Interviewer: The target is ribose 5-phosphate isomerase B from Gammaproteobacteria: MKIAIGNDHTGVELKHYLIAQLEALGHTVVNVGTNDATRTHSAIYATAVAGLINQGDVDLGILICGTGVGMSICANKFNGVRAVMGANLYTVKQSKEHNDTNVLTLGALTTEKAIAKQLVTTWLDAEFDGTETRRYRLDLISEIEEQQHSKEEIYS

The starting design is a 63-residue minibinder: MKSDVEEAKEMAKEISKKTGIDENTTFAFIMLYAFLKNGSFKFSFDNEEDLDKAEEFIKKYQQ

Backbone model:
Amino acid sequence: MKIAIGNDHTGVELKHYLIAQLEALGHTVVNVGTNDATRTHSAIYATAVAGLINQGDVDLGILICGTGVGMSICANKFNGVRAVMGANLYTVKQSKEHNDTNVLTLGALTTEKAIAKQLVTTWLDAEFDGTETRRYRLDLISEIEEQQHSKEEIYS
Amino acid sequence: MKSDVEEAKEMAKEISKKTGIDENTTFAFIMLYAFLKNGSFKFSFDNEEDLDKAEEFIKKYQQ
């Protein structure tokens, strides 16, 4: 798969580790995160990954900040992005199966490298189950997104 | 024809050279600039005016 990875200054080491692991598994990784420890803003990297997903340049995204919370909040502001915070293996698996999540967020300060790899591989290996009920729920989310962005276009 | 992302990448290279900010951070700022300007990721940077405005946006938020 083609995966964009973005990060703020806290996530540099975890990002490089995950890139190496994902490439070893045969994935193509697009690094759009910062590569040094200079303090940065997580929101710009969430925007970059969301943009790559929206334009069809990548299939999935991974975003890393201190806890993953800020990345999840920002990524979910964009149409077509369904971000899950990598809290545990059960949550990340169910997020793909039930909600067809396309962005996984991770906390560099809260997640060991080996656990982060497990969260990512579990998430990548899971598939959306495609039941009528879950498709309907995704359609509702998409309708909410469309209504929010129509209001913004009116005021711009 | 260049994609919107490819155009943003080209702009990031030019602004990165001028400012000394790394290309990935510059690209991320440009994607945010474009989104805030257009309300979507469908955009074009066809003139020098957009290059100057994007650079000014980056300088404002880098503080």

All structures and changes in binding discussed here are predicted, not measured.

What does the binder replacement D22E do to the interaction?

Designer: It is predicted to tighten it, and this variant becomes the current lead. In a binder loop, D22 sits near the target's D36, which is also negative. E22 instead rests against target T34 and D36 and hydrogen-bonds to N35, while binder T25 gains a hydrogen bond to T34. The extra methylene probably lets the acid reach a better partner.

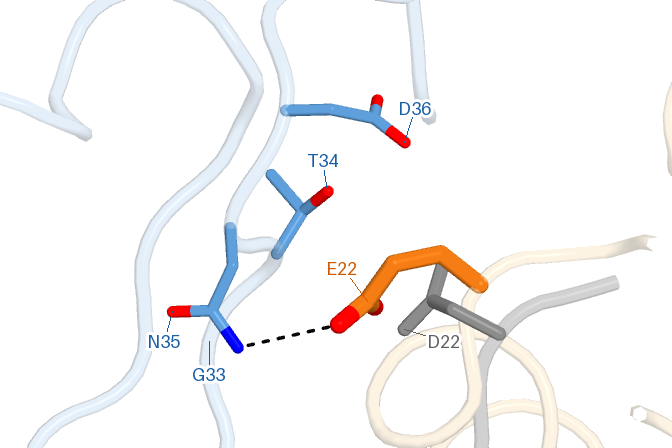
D22E beside target G33 to D36, with the old side chain gray, the new one orange and target residues blue. These views use one predicted model apiece and draw its polar contacts as dashes; some don't hold up in repeat predictions, and the text doesn't count them.

Interviewer: What does Y61D do to affinity?

Designer: It reduces predicted affinity, so Y61 stays. In the binder's third helix, Y61 makes a backbone hydrogen bond to target H41. D61 also hydrogen-bonds to H41, so the contacts do not explain the decline.

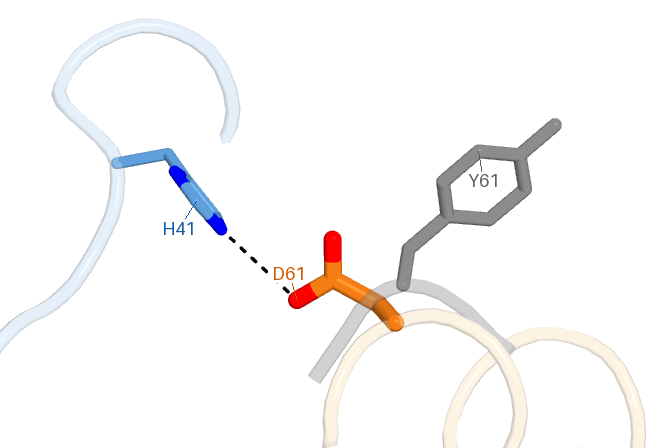
Y61D with target H41.

Interviewer: Is E7K/F29W a stronger binder, a weaker one, or unchanged?

Designer: Stronger, by prediction, and both replacements carry forward. In the second helix, F29 touches target I44, and the larger W29 reaches H41 too. Position 7, in the first helix, has no lasting contact either way. Binder Y61 loses its bond to target H41, and binder F41 its packing against Q55. The broader ring plausibly helps, but neither replacement is tested alone.

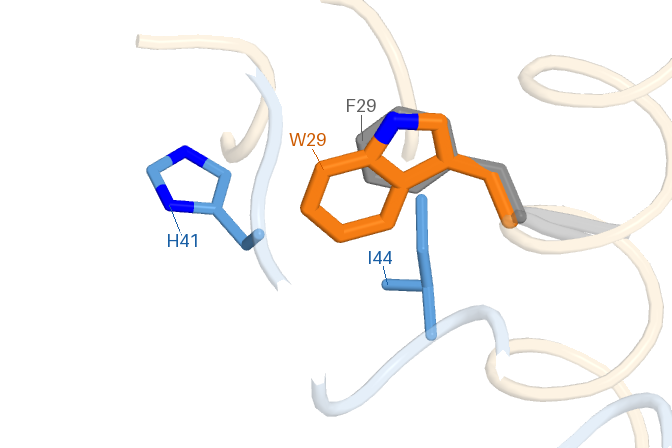
F29W with target H41 and I44.

Interviewer: Would V5T/E14K disrupt binding?

Designer: No, modelled binding looks undisturbed, and the current lead stays. In the first helix, V5 nestles against target L52, Q55 and D57. Threonine trades that packing for hydrogen bonds to Q55 and D57, perhaps an even exchange. Position 14, on the same helix, has no regular target partner before or after.

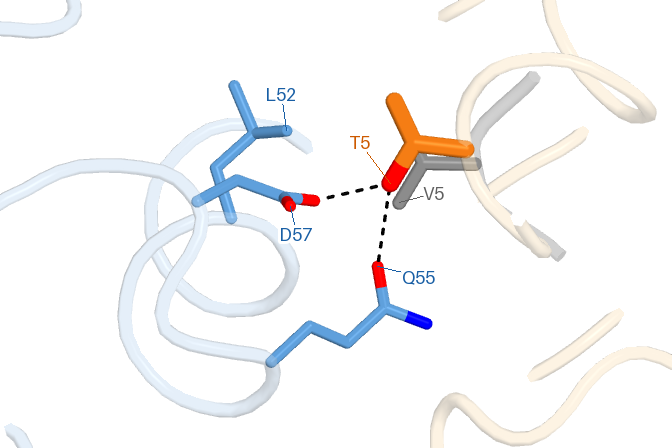
V5T with target L52, Q55 and D57.

Interviewer: Does the Q62H variant lose affinity?

Designer: No, predicted affinity is preserved, though the replacement is not kept. Neither side chain holds a target contact from this spot in the binder's tail, which fits the neutral result.

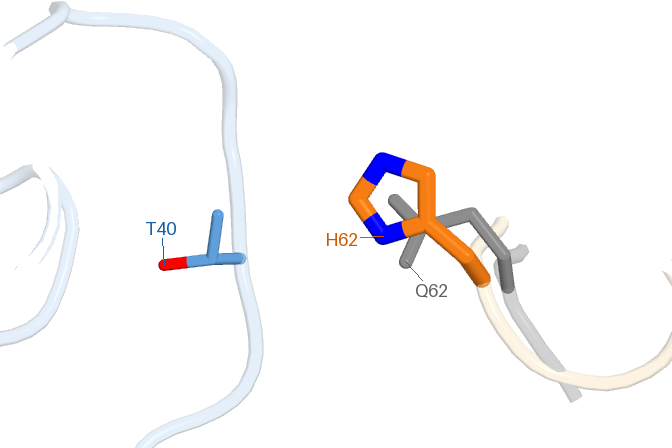
Q62H with target T40.

Interviewer: Tell me what E22D/T25V does to the interaction.

Designer: It loosens the computed interaction and is dropped. Shortening loop residue 22 gives up its contacts with target T34, N35 and D36. In the second helix, T25 hydrogen-bonds to target T34 and Y45, whereas valine, lacking a hydroxyl, only leans against T34. Either loss could contribute.

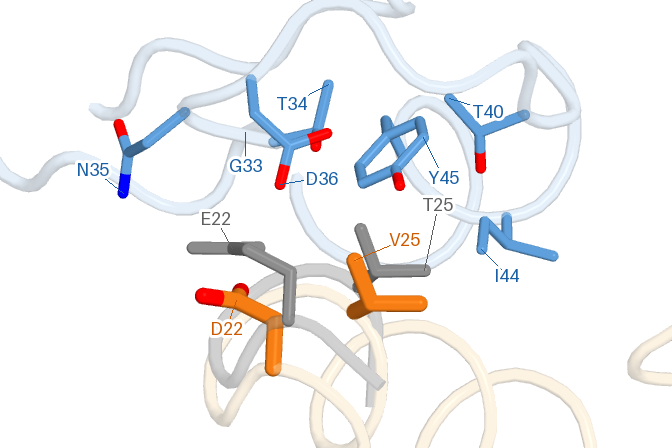
E22D/T25V with target G33 to D36, T40, I44 and Y45.

Interviewer: How does affinity respond to E22R/M31R?

Designer: It is predicted to fall sharply, so the current lead stands. R22 forms a salt bridge with target D36 but gives up T34 and N35. In the second helix, M31 lies against target A48 and G51, while R31 leaves them to hydrogen-bond with Q55. Binder V5 and T25 also lose contacts. The new polar pairings apparently cannot repay those losses.

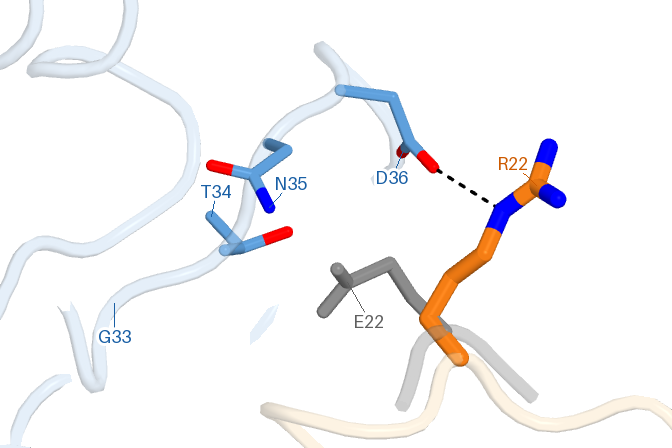
E22R with target G33 to D36.

Interviewer: Where does M31E/G39E belong: stronger, weaker or no change?

Designer: Much weaker in the prediction, and it is discarded. E31 keeps target A48 but loses G51, and binder V5 comes away from Q55 and D57. Loop position 39 has no stable target contact in either form. A charge on that small nonpolar patch may be costly, though replacing glycine could also strain the loop.

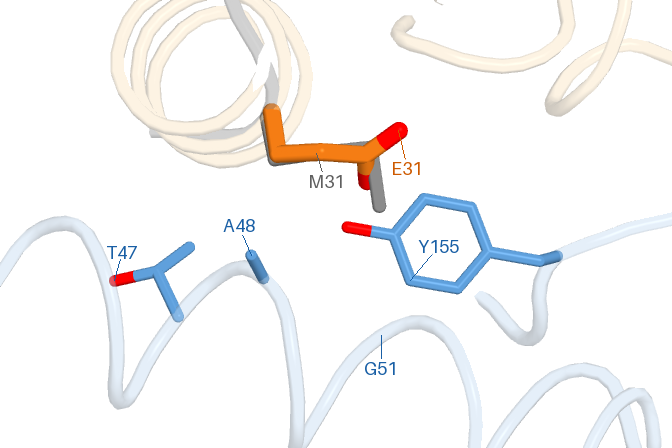
M31E with target T47, A48, G51 and Y155.

Interviewer: Would M31L/K42L disrupt binding?

Designer: Yes, predicted binding is severely disrupted, and neither replacement is kept. L31 also retains target A48 but loses G51, and binder F27 loses A48. Loop residue 42 only grazes target Q55 either way. Leucine is nonpolar, so methionine's length and flexibility may matter too, although position 31 never changes alone.

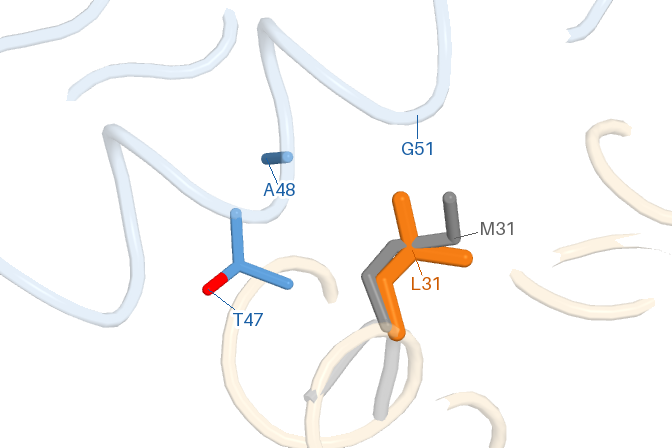
M31L with target T47, A48 and G51.

Interviewer: Does D4Y cost any affinity?

Designer: No, computed affinity holds about level, and the current lead is unchanged. D4, in the first helix, has no persistent target contact. Tyrosine settles against target Q55, but neighbouring V5 loses target D57, possibly cancelling any benefit.

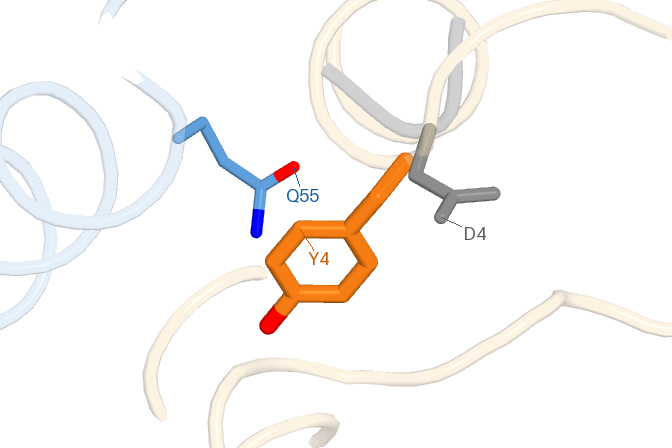
D4Y with target Q55.

Interviewer: What happens to the interaction with D4F/F45Y?

Designer: It is predicted to tighten, and this becomes the current lead. F4 gains contact with target Q55, and this time V5 keeps D57. The binder's loop position 45 has no steady contact with either ring. Binder E22 loses its packing against D36, and T25 its bond to T34. The contacts explain the gain only partly, and neither replacement can take sole credit.

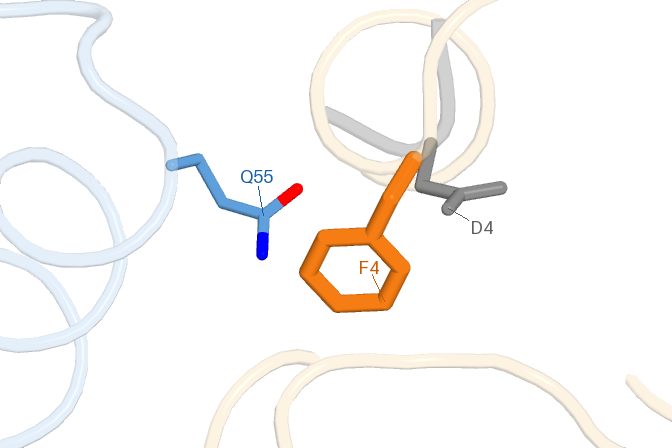
D4F with target Q55.

Interviewer: What does W29S/F35I do to affinity?

Designer: It greatly reduces predicted affinity and is set aside. Both positions are in the second helix. W29 covers target H41 and I44, whereas serine only brushes I44. I35 still meets target F78, as F35 does, but binder F41 loses its backbone hydrogen bond to Q55. Lost aromatic surface at either position may be responsible.

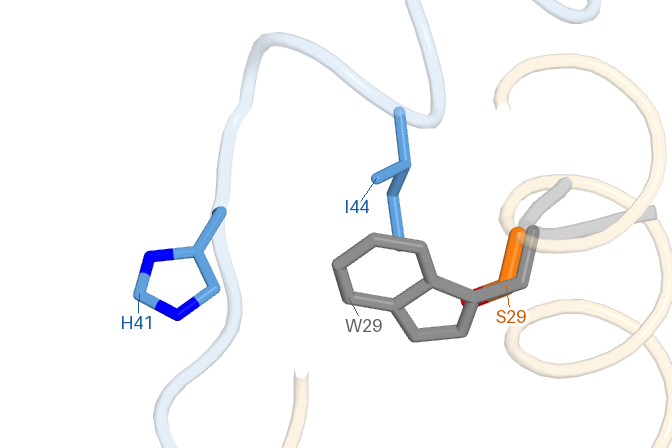
W29S with target H41 and I44.

Interviewer: How would you class F35L/Q63L: stronger, weaker or unchanged?

Designer: Weaker, as modelled, so it is not kept. L35 still touches target F78, and terminal residue 63 has no lasting contact either way. However, binder F41 loses target A50, N54 and its backbone bond to Q55, while E22 and T25 regain contacts. The F35 ring may help seat F41, though no variant isolates that.

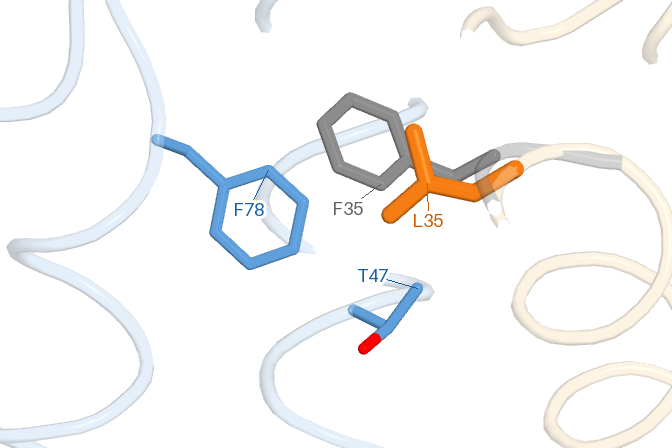
F35L with target T47 and F78.

Interviewer: Would F27A/F41D disrupt binding?

Designer: Yes, the predicted loss is large and the binder shifts position, so the current lead stays. F27, in the second helix, covers target V32 and A48. From its loop, F41 spans target T47, A50, G51, N54, Q55 and F78. Neither new residue holds a contact, and binder V5 and M31 lose some of theirs. Together the rings probably anchor the binder.

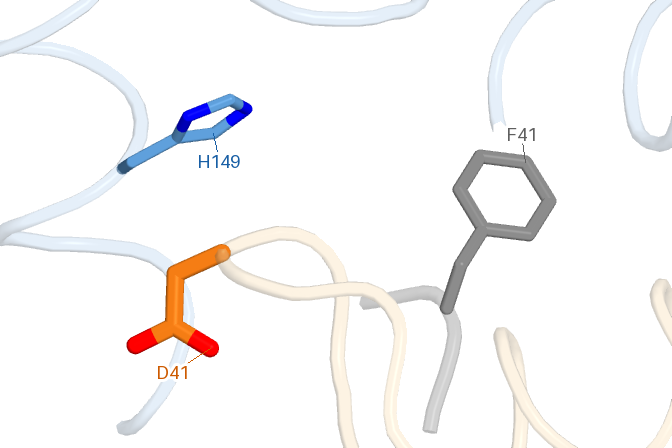
F41D with target H149, the old binder overlaid on the new pose.

Interviewer: Does V5T alone lose affinity?

Designer: No, affinity is expected to be about the same, and V5 stays. Threonine gives up target L52 and Q55, but still touches D57 and now hydrogen-bonds to it. This partly polar site seems to accept either small branched side chain.

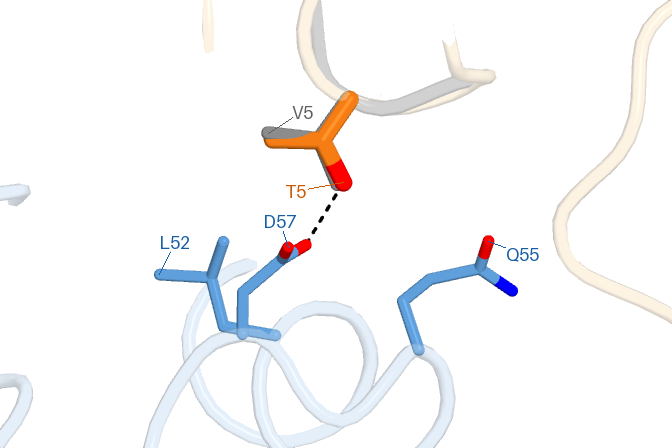
V5T with target L52, Q55 and D57.

Interviewer: What does F4E/E22D do to the interaction?

Designer: It loosens the predicted interaction and is dropped. E4 touches target Q55, as F4 does. D22 loses target T34 and the hydrogen bonding to N35, and again sits near negative D36. Binder F41 also loses its backbone bond to Q55. This agrees with the isolated D22E result, though F4E may contribute.

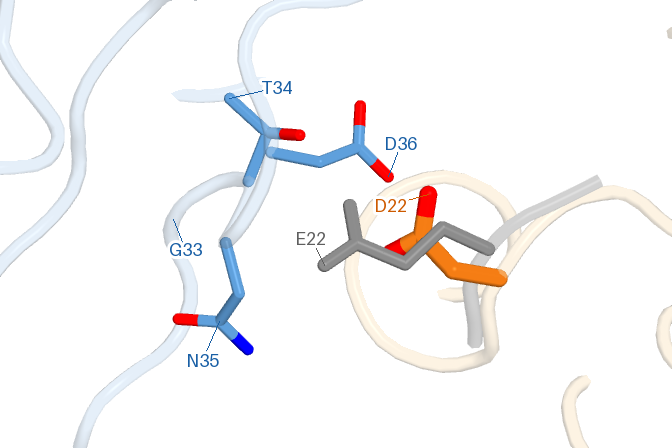
E22D with target G33 to D36.

Interviewer: Which design comes out best overall?

Designer: The one carrying D4F/E7K/D22E/F29W/F45Y, predicted to bind far better than the start, with a confidently modelled interface: MKSFVEKAKEMAKEISKKTGIEENTTFAWIMLYAFLKNGSFKFSYDNEEDLDKAEEFIKKYQQ

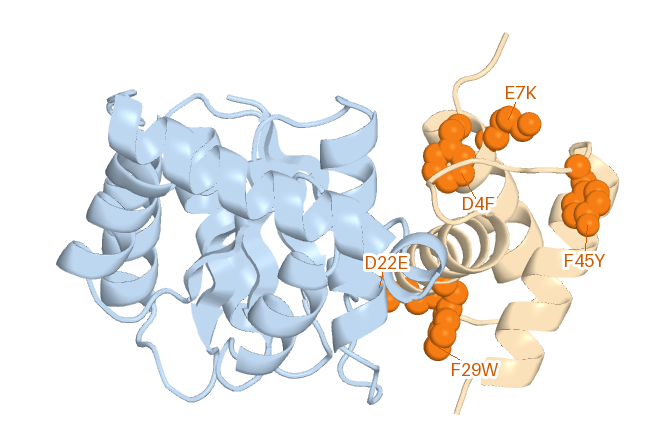
The final complex, with the target pale blue, the binder pale orange and side chains that differ from the start as orange spheres.

Interviewer: What does this target want from a binder?

Designer: The predictions favor a large nonpolar face against the target helix from I44 to Q55 and nearby V32, H41 and F78. That means aromatic rings at binder positions 27, 29, 35 and 41 and methionine at 31, with A28 and L32 filling in. Most of this evidence comes from paired replacements.

Beside that face, they favor hydrogen bonding: binder E22 to target N35, T25 to target Y45, and the untested N24 to the backbone of target N31 and G33. Glutamate over aspartate at 22 is the only gain traced to a single replacement. Near target Q55 and D57, binder position 5 accepts valine or threonine, and phenylalanine at 4 is favored together with F45Y.

The predictions argue against aspartate at 22 or 61, charged or branched replacements for M31, removing the T25 hydroxyl, and trading the interface rings for smaller side chains.